# Side-chain replacements in a minibinder for a short chain dehydrogenase

The target is a short chain dehydrogenase from Alteromonadaceae.

Target sequence: MMPEKRLEDLHTRQLQRYFAVNSIIPALWLKHLVSLFEPGQDARLMFLSARVGSIEDNRLGGWYGYRASKAALNMLVKTAQVEYARRVPGVKLMCYHPGTVDTELSRPFSGGMPRNRRFSTEQAAQYLLSELQKPRAENQAVFVDWRGDKVCW

Starting minibinder: MKDKFKELKELAKKFFKAAGSLPDNPPPVPEIPLTEEEIKELAKKIIKKNKDGVYFFVPDYPIEIN

Modelled complex:
């Protein structure tokens, strides 16, 4: 499935697949997890998002299905945190931009990506764990990257 | 506590290896993602396995959770 470069590349089935995987599946996780927590239970739930899903940061355009479905994920997580804060306040939600993981397949196609943002799978996993374990005091969803920097919604 | 983060790290490594994220191209979207019934059952497993503090990243790819 090729990312859309222009409006003529938009197709119903491809759009449906982006939203099914990137938006609906996370929503179903949010739905089925909330009732399983006990009151006062401590938890961190991380949803894999992307910087390109940021509405405020979108200057390049393109990738319609991917951008839109990740923006929808961000909205779902942010909305769900409002309800989670009321029902299971120990459960903190976040959206996470993992950067680019360097695999043998990704190196020839890393054009336009700064080299300091490519990671081995070991590094990517370690960065993910570090952000997942960070203390959270507030019941607002956060959108952060592997460095712990805030990403605009 | 230390052992569950080791398992979670291995799960994350499997995820990133399978996803193969590229900056100029979004990762491929699986044709048959997790079903709602599969998600419901996995959610139960994760909560039971981690009762004393749930730290979890939600996969959008079908990967094995042991």
């Amino acid at each position: 499935m090729m990312p859309e470069k222009r409006l003529e590349d938009l197709h119903t089935r491809q759009l449906q697949r982006y939203f099914a995987v990137n938006s609906i599946i996370p929503a179903l996780w949010l739905k089925h997890l909330v009732s399983l927590f006990e009151p006062g239970q401590d938890a961190r739930l991380m949803f894999l998002s992307a910087r390109v899903g940021s509405i405020e940061d979108n200057r390049l355009g393109g990738w319609y299905g991917y951008r839109a479905s990740k923006a929808a994920l961000n909205m779902l997580v942010k909305t769900a945190q409002v309800e989670y804060a009321r029902r299971v306040p120990g459960v903190k939600l976040m959206c996470y931009h993992p950067g680019t993981v360097d695999t043998e397949l990704s190196r020839p196609f890393s054009g336009g990506m700064p080299r300091n943002r490519r990671f081995s799978t070991e590094q990517a996993a370690q960065y993910l764990l570090s952000e997942l374990q960070k203390p959270r005091a507030e019941n607002q969803a956060v959108f952060v990257d592997w460095r712990g920097d805030k990403v605009c919604w | 506590m230390k052992d569950k983060f080791k398992e979670l790290k291995e799960l994350a490594k499997k995820f990133f290896k399978a996803a193969g994220s590229l900056p100029d191209n979004p990762p491929p979207v699986p044709e048959i993602p997790l079903t709602e019934e599969e998600i419901k059952e996995l959610a139960k497993k994760i909560i039971k396995k981690n009762k004393d503090g749930v730290y979890f990243f939600v996969p959008d790819y079908p990967i094995e959770i042991n």

Nothing here rests on binding measurements: every structure and outcome is a prediction.

## Ile39 to Val and Asn50 to Asp

Ile39, in the binder's second helix, packed against the target's Ile25, Leu28 and Trp29, while loop residue Asn50 only grazed target Gln41. The pair of replacements was predicted to be neutral, so the starting design remained the parent. Valine gave up Ile25 but kept the other hydrophobic partners, and aspartate stayed peripheral.

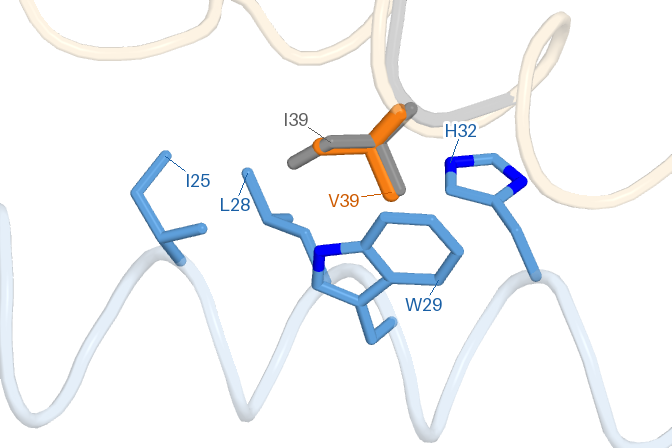
Ile39 to Val, with the old side chain gray, the new one orange, and target Ile25, Leu28, Trp29 and His32 blue. Each close-up shows one of several predicted models, with close polar atoms joined by dashes; a bond that most other predictions lack is treated as absent in the text.

## Glu36 to Arg and Asp60 to Asn

Both binder acids formed salt bridges: Glu36, in the second helix, with target Lys31, and loop residue Asp60 with target Lys70. Glu36 also hydrogen-bonded to target His32. This variant was expected to be a weaker binder. Asn60 found hydrogen bonds to target Val21 and Asn22, but both bridges vanished, and Arg36 probably repelled Lys31.

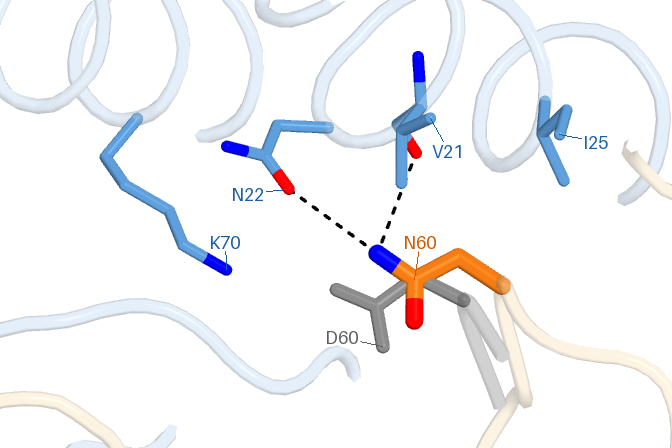
Asp60 to Asn, with target Val21, Asn22, Ile25 and Lys70.

## Glu36 to Trp and Val54 to Trp

Besides its polar contacts, binder Glu36 lay against target Leu28. Val54, on the binder's strand, touched target Phe37 and Ala43 and paired with the backbone of Asp42 and Arg44. The calculation strongly disfavored the variant and yielded no reliable binding arrangement. Either bulky ring may have been too large for its site.

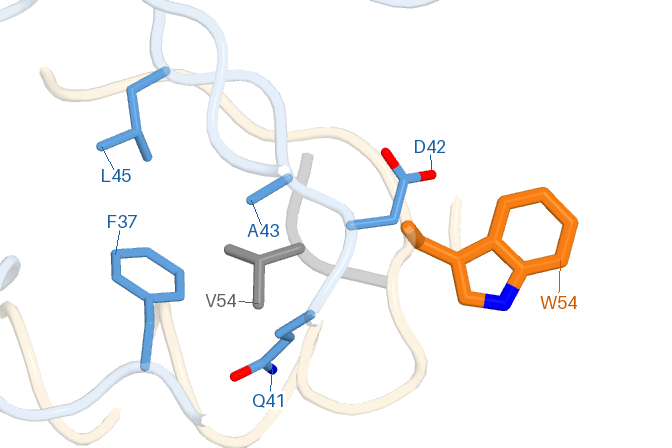
Val54 to Trp, overlaid on the parent's pose, with target Phe37, Gln41, Asp42, Ala43 and Leu45.

## Ala12 to Leu and Ile39 to Met

Ala12, in the binder's first helix, faced target Ala125, and Ile39 sat against target Ile25, Leu28 and Trp29. These replacements were predicted to be highly deleterious. The binder could not be placed with confidence. Facing alanines suggest closely packed helices with little room for leucine, though methionine could also have been responsible.

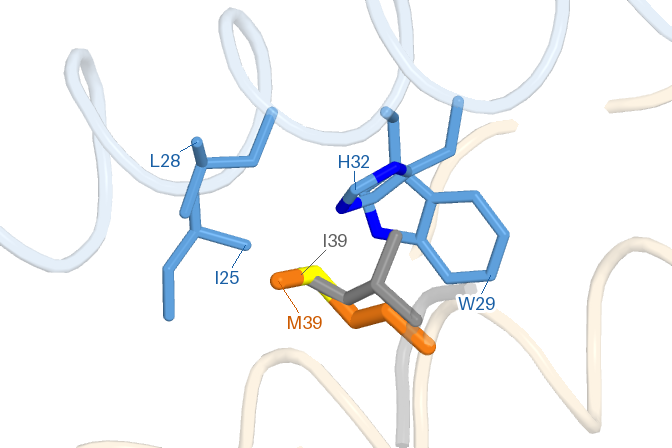
Ile39 to Met, with target Ile25, Leu28, Trp29 and His32.

## Asn25 to Val and Pro30 to Tyr

In the binder's long loop, Asn25 brushed target Trp63 and Phe109, and Pro30 rested on target Val21. The calculation had no real preference between variant and parent. Valine settled against Phe109, while tyrosine left Val21 and hardly reached target Arg17, so a gain may have offset a loss.

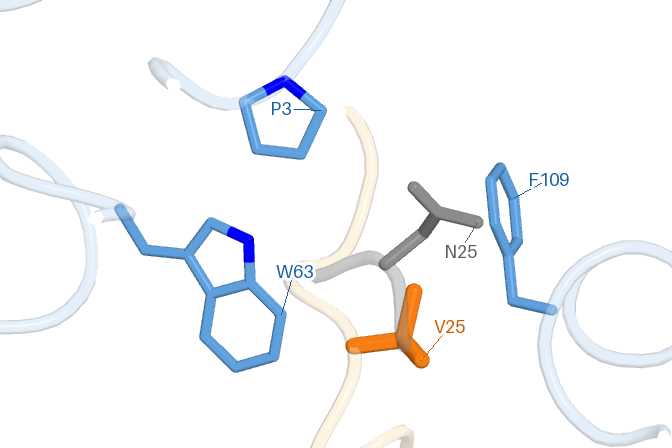
Asn25 to Val, with target Pro3, Trp63 and Phe109.

## Pro23 to Ser and Pro30 to Lys

These binder loop prolines touched target Thr100 and Val21, respectively. Replacing both was predicted to be neutral. Ser23 hydrogen-bonded to Thr100, Lys30 made a backbone hydrogen bond to target Arg17, and binder Glu31 gained a salt bridge to that arginine. Exposed polar contacts compete with water, which may explain the lack of benefit.

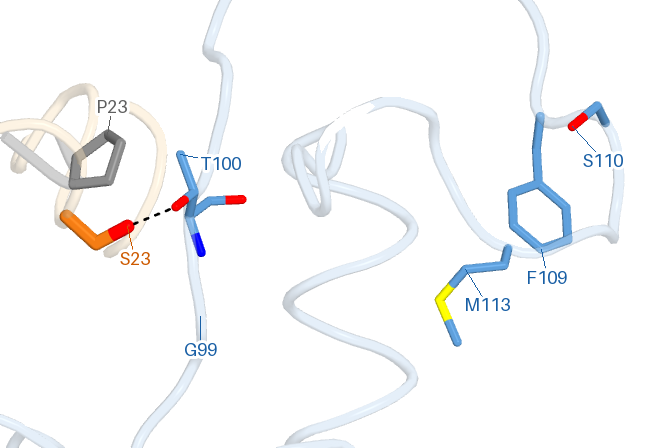
Pro23 to Ser, with target Gly99, Thr100, Phe109, Ser110 and Met113.

## Leu22 to Asp

Leu22, also in the binder's long loop, leaned on target Ser106 and Phe109. The aspartate variant was expected to be a stronger binder and became the parent. Asp22 itself barely reached target Gly99 and Thr100, but neighboring binder Ser21 now hydrogen-bonded to the Gly99 backbone and packed against target Val101. Giving up the hydrophobic contact may have let the loop settle along this stretch.

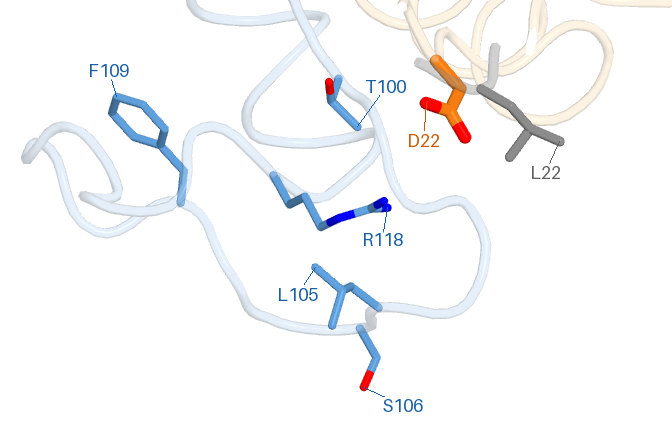
Leu22 to Asp, with target Thr100, Leu105, Ser106, Phe109 and Arg118.

## Ala19 to Thr and Asp60 to Thr

Ala19, in the binder's first helix, had no lasting target contact, while Asp60 paired with target Lys70. Predicted binding was essentially unchanged. Thr19 likewise found no partner, and Thr60 traded the salt bridge for packing against target Val21 and Pro26. That bridge thus looked dispensable, casting suspicion on Arg36 in the earlier variant.

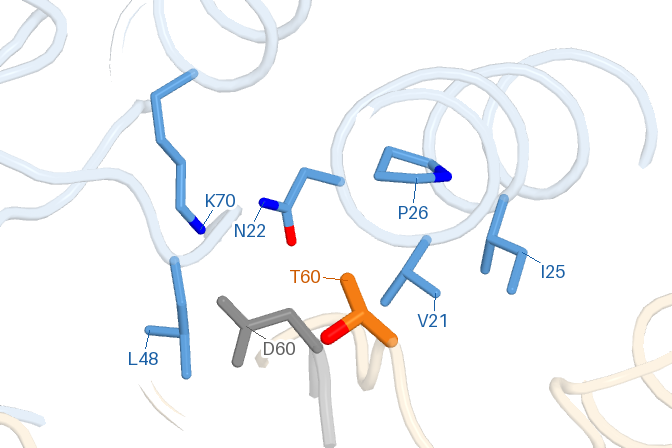
Asp60 to Thr, with target Val21, Asn22, Ile25, Pro26, Leu48 and Lys70.

## Pro23 to Asn and Val29 to Leu

In the parent's loop, Pro23 lay against target Gly99 and Thr100. Val29 touched target Arg17 and Tyr18 and shared a backbone hydrogen bond with Met1. The combination was neither favored nor disfavored by the calculation. Leucine reached target Val21 but lost the Met1 bond, and asparagine held no steady contact, so the changes may have canceled.

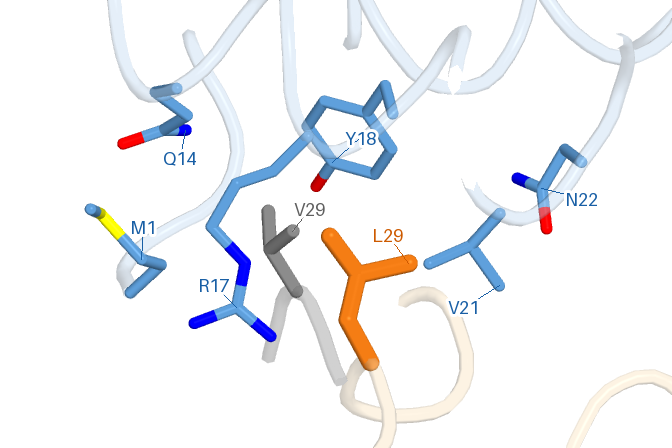
Val29 to Leu, with target Met1, Gln14, Arg17, Tyr18, Val21 and Asn22.

## Val54 to Gly and Val58 to Ala

Both valines belonged to the binder's strand, Val54 covering target Phe37 and Ala43, and Val58 meeting target Trp29 and Phe47. Trimming them was predicted to be deleterious. Ala58 kept its contacts, whereas Gly54 lost its packing and the backbone bond to target Asp42. Glycine, flexible and poorly suited to strands, was the likelier cause.

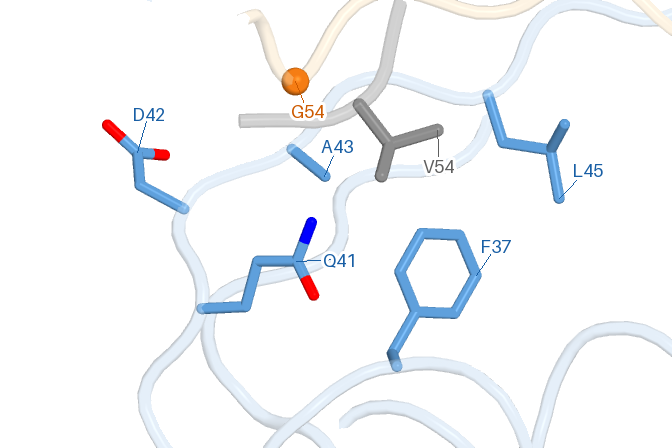
Val54 to Gly, with target Phe37, Gln41, Asp42, Ala43 and Leu45.

## Lys13 to Glu and Lys17 to Ile

On the binder's first helix, Lys13 formed a salt bridge with target Glu122, and Lys17 skimmed target Thr103 and Thr121. The calculation disfavored this variant. Ile17 packed against Thr121, but Glu13 brought a like charge close to Glu122, and binder Lys9 lost its hydrogen bond to target Gln126. Repulsion is a plausible explanation.

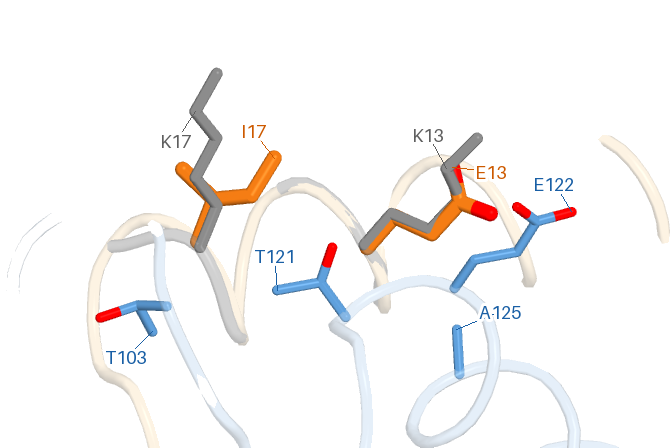
Lys13 to Glu and Lys17 to Ile, with target Thr103, Thr121, Glu122 and Ala125.

## Pro23 to Ser

This time binder Pro23, resting on target Gly99 and Thr100, was replaced alone. The change was predicted to be neutral. Serine hydrogen-bonded to target His97 and, through the backbone, to Thr100, perhaps just compensating for the loss of proline's rigidity.

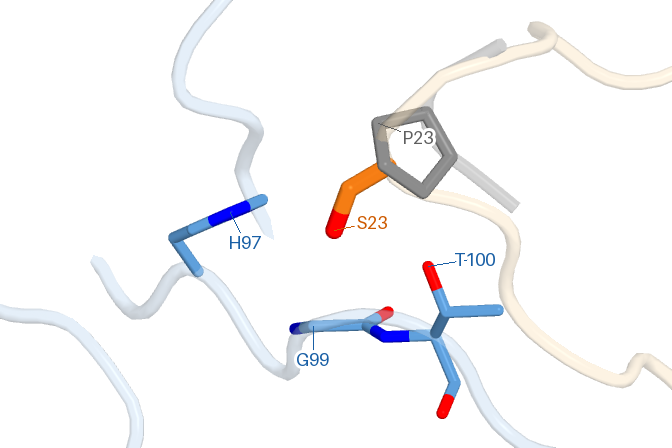
Pro23 to Ser, with target His97, Gly99 and Thr100.

## Val29 to Leu and Val58 to Ala

Binder Val29 contacted target Met1, Arg17 and Tyr18 from the loop, and Val58 touched target Trp29 and Phe47 from the strand. Together the replacements were favored by the calculation, and both were carried forward. Leucine extended the packing to target Val21. Alanine kept its partners, and adjacent binder Pro59 gained a backbone hydrogen bond to Trp29. Fuller packing or a closer strand might have helped, but neither replacement was tested alone.

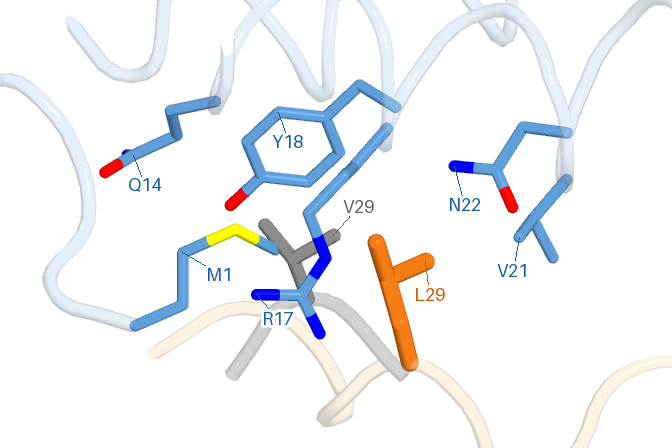
Val29 to Leu, with target Met1, Gln14, Arg17, Tyr18, Val21 and Asn22.

## Phe15 to Tyr and Pro23 to Asn

Phe15, in the binder's first helix, touched target Leu48, and Pro23 lay on target Thr100. The variant was expected to be a stronger binder and took over as parent. Tyrosine preserved the Leu48 contact. Asn23 now hydrogen-bonded to target His97 and, through the backbone, to Thr100, while binder Ser21 regained bonds to the target's Gly99 and Val101 backbone. This network may have helped, but serine's similar bonds at position 23 had brought no gain, and tyrosine's share is unknown.

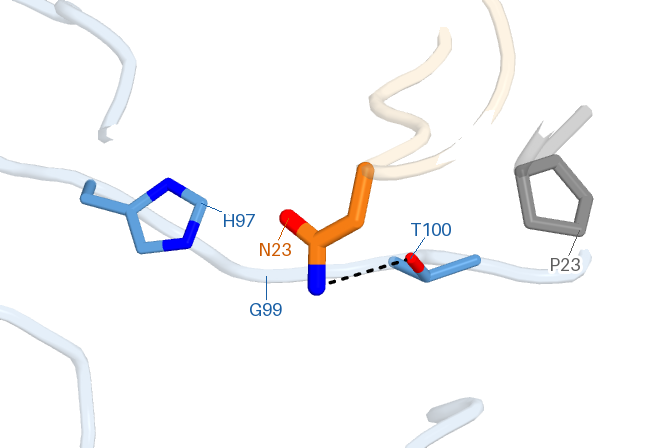
Pro23 to Asn, with the old binder overlaid on the new pose, beside target His97, Gly99 and Thr100.

## Asp24 to Pro and Pro27 to Glu

In the binder's long loop, Asp24 made only glancing contact with target Trp63, and Pro27 packed against target Tyr66. The pair was predicted to be deleterious. Pro24 packed on Trp63, and Glu27 added a hydrogen bond to Tyr66 and a salt bridge to target Lys70. However, binder Ser21 let go of target Gly99 and Val101, which may have outweighed those additions.

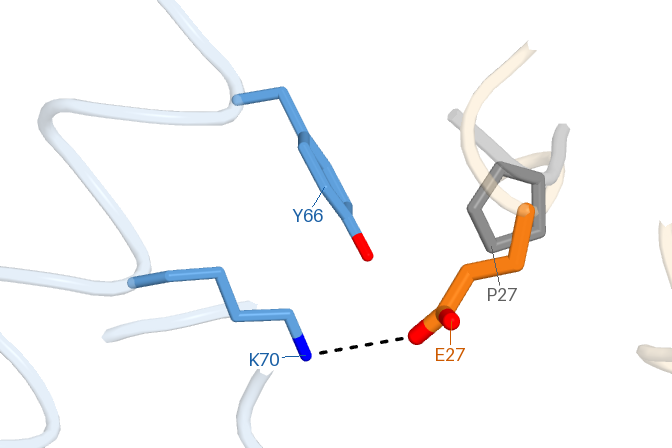
Pro27 to Glu, with target Tyr66 and Lys70.

## Pro30 to Lys and Val54 to Gly

Binder Pro30 touched target Val21 and made a backbone hydrogen bond to Arg17, while Val54 held the strand against target Phe37 and Ala43. This variant was expected to be a much weaker binder. Lys30 kept only the Arg17 bond, and Gly54 again lost its packing and its bond to target Asp42. Since Lys30 had been tolerated in another pairing, glycine was again the main suspect.

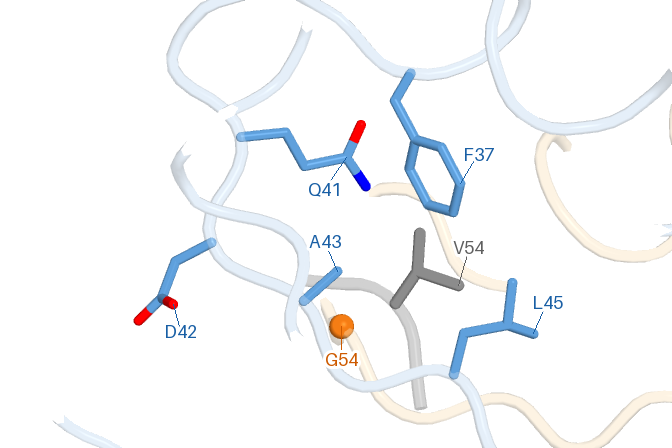
Val54 to Gly, with target Phe37, Gln41, Asp42, Ala43 and Leu45.

## Tyr55 to Leu

Tyr55 reached from the binder's strand to target Arg44, Leu132 and Gln133. Leucine here was disfavored by the calculation. It no longer touched Gln133, suggesting that the long aromatic side chain better spanned the target's strand and helix. Binder Ser21 also lost its hydrogen bonds to target Gly99 and Val101.

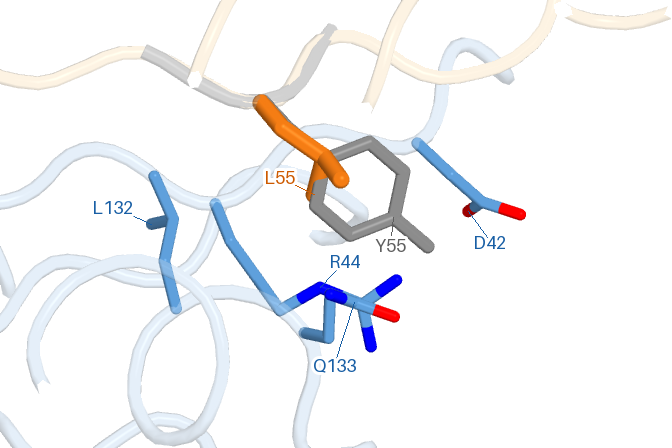
Tyr55 to Leu, with target Asp42, Arg44, Leu132 and Gln133.

## Asp24 to Pro and Pro59 to Ser

Binder Asp24 grazed target Trp63. Pro59, just past the strand, both packed against target Trp29 and made a backbone hydrogen bond to it. The replacements were predicted to be severely deleterious. Pro24 gained a backbone bond to Trp63, but Ser59 scarcely touched Trp29. The binder shifted, and its Lys9 lost the bonds to target Glu122 and Gln126, perhaps because an anchor on Trp29 was gone.

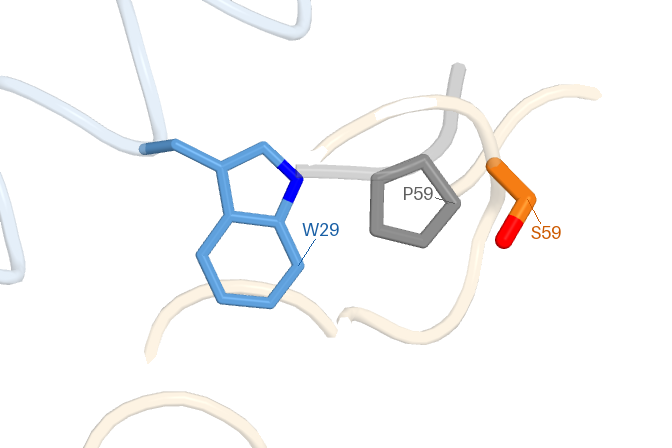
Pro59 to Ser, with target Trp29.

## Asp24 to Pro

Here binder Asp24, at the fringe of target Trp63, was the only residue changed. The variant was expected to be a weaker binder. Proline added no firm contact, and the binder's Ser21 and Asn23 lost backbone bonds to target Val101 and Thr100, probably because the ring constrained the loop. This could account for the result with Glu27, while the larger setback with Ser59 suggests that Pro59 mattered too.

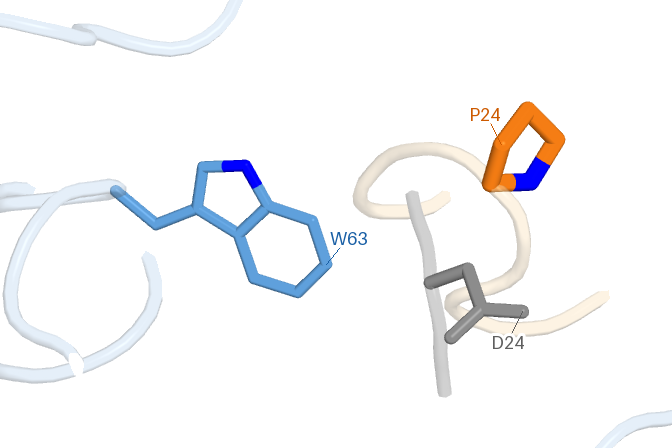
Asp24 to Pro, with target Trp63.

## What this target wants from a binder

The best design carried Phe15 to Tyr, Leu22 to Asp, Pro23 to Asn, Val29 to Leu and Val58 to Ala, and was expected to be a much stronger binder than the starting one.

Final minibinder: MKDKFKELKELAKKYFKAAGSDNDNPPPLPEIPLTEEEIKELAKKIIKKNKDGVYFFAPDYPIEIN

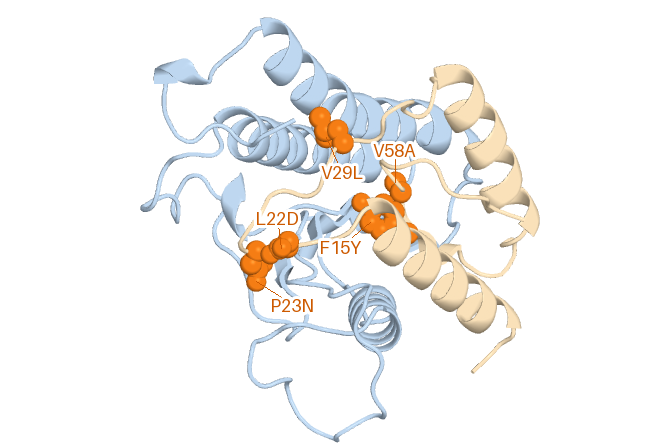
The final complex, with the target pale blue, the binder pale orange and side chains that differ from the start as orange spheres.

The predictions favor a binder strand, residues 54 to 58, paired with the target's backbone from Asp42 to Met46. It did best with a compact hydrophobic residue at 54, tyrosine at 55 and proline just beyond at 59, with room for alanine at 58. Hydrophobic residues of the binder's second helix, including Ile39, Leu42 and Ile47, covered the patch around target Trp29 and Leu33.

The favored charges complement the target: Lys9 and Lys13 toward its Glu122, and Glu36 toward its Lys31. In the binder's long loop, the predictions favor aspartate over leucine at 22, polar Ser21 and Asn23 along target His97 to Val101, and hydrophobic packing at 29, although the evidence for Asn23 and Leu29 came only from paired replacements.

The calculations argue against proline at binder position 24 and leucine at 55. Less certainly, because other replacements accompanied them, they also argue against glycine or tryptophan at 54, serine at 59, a bulky residue at 12 and reversed charges at 13 or 36.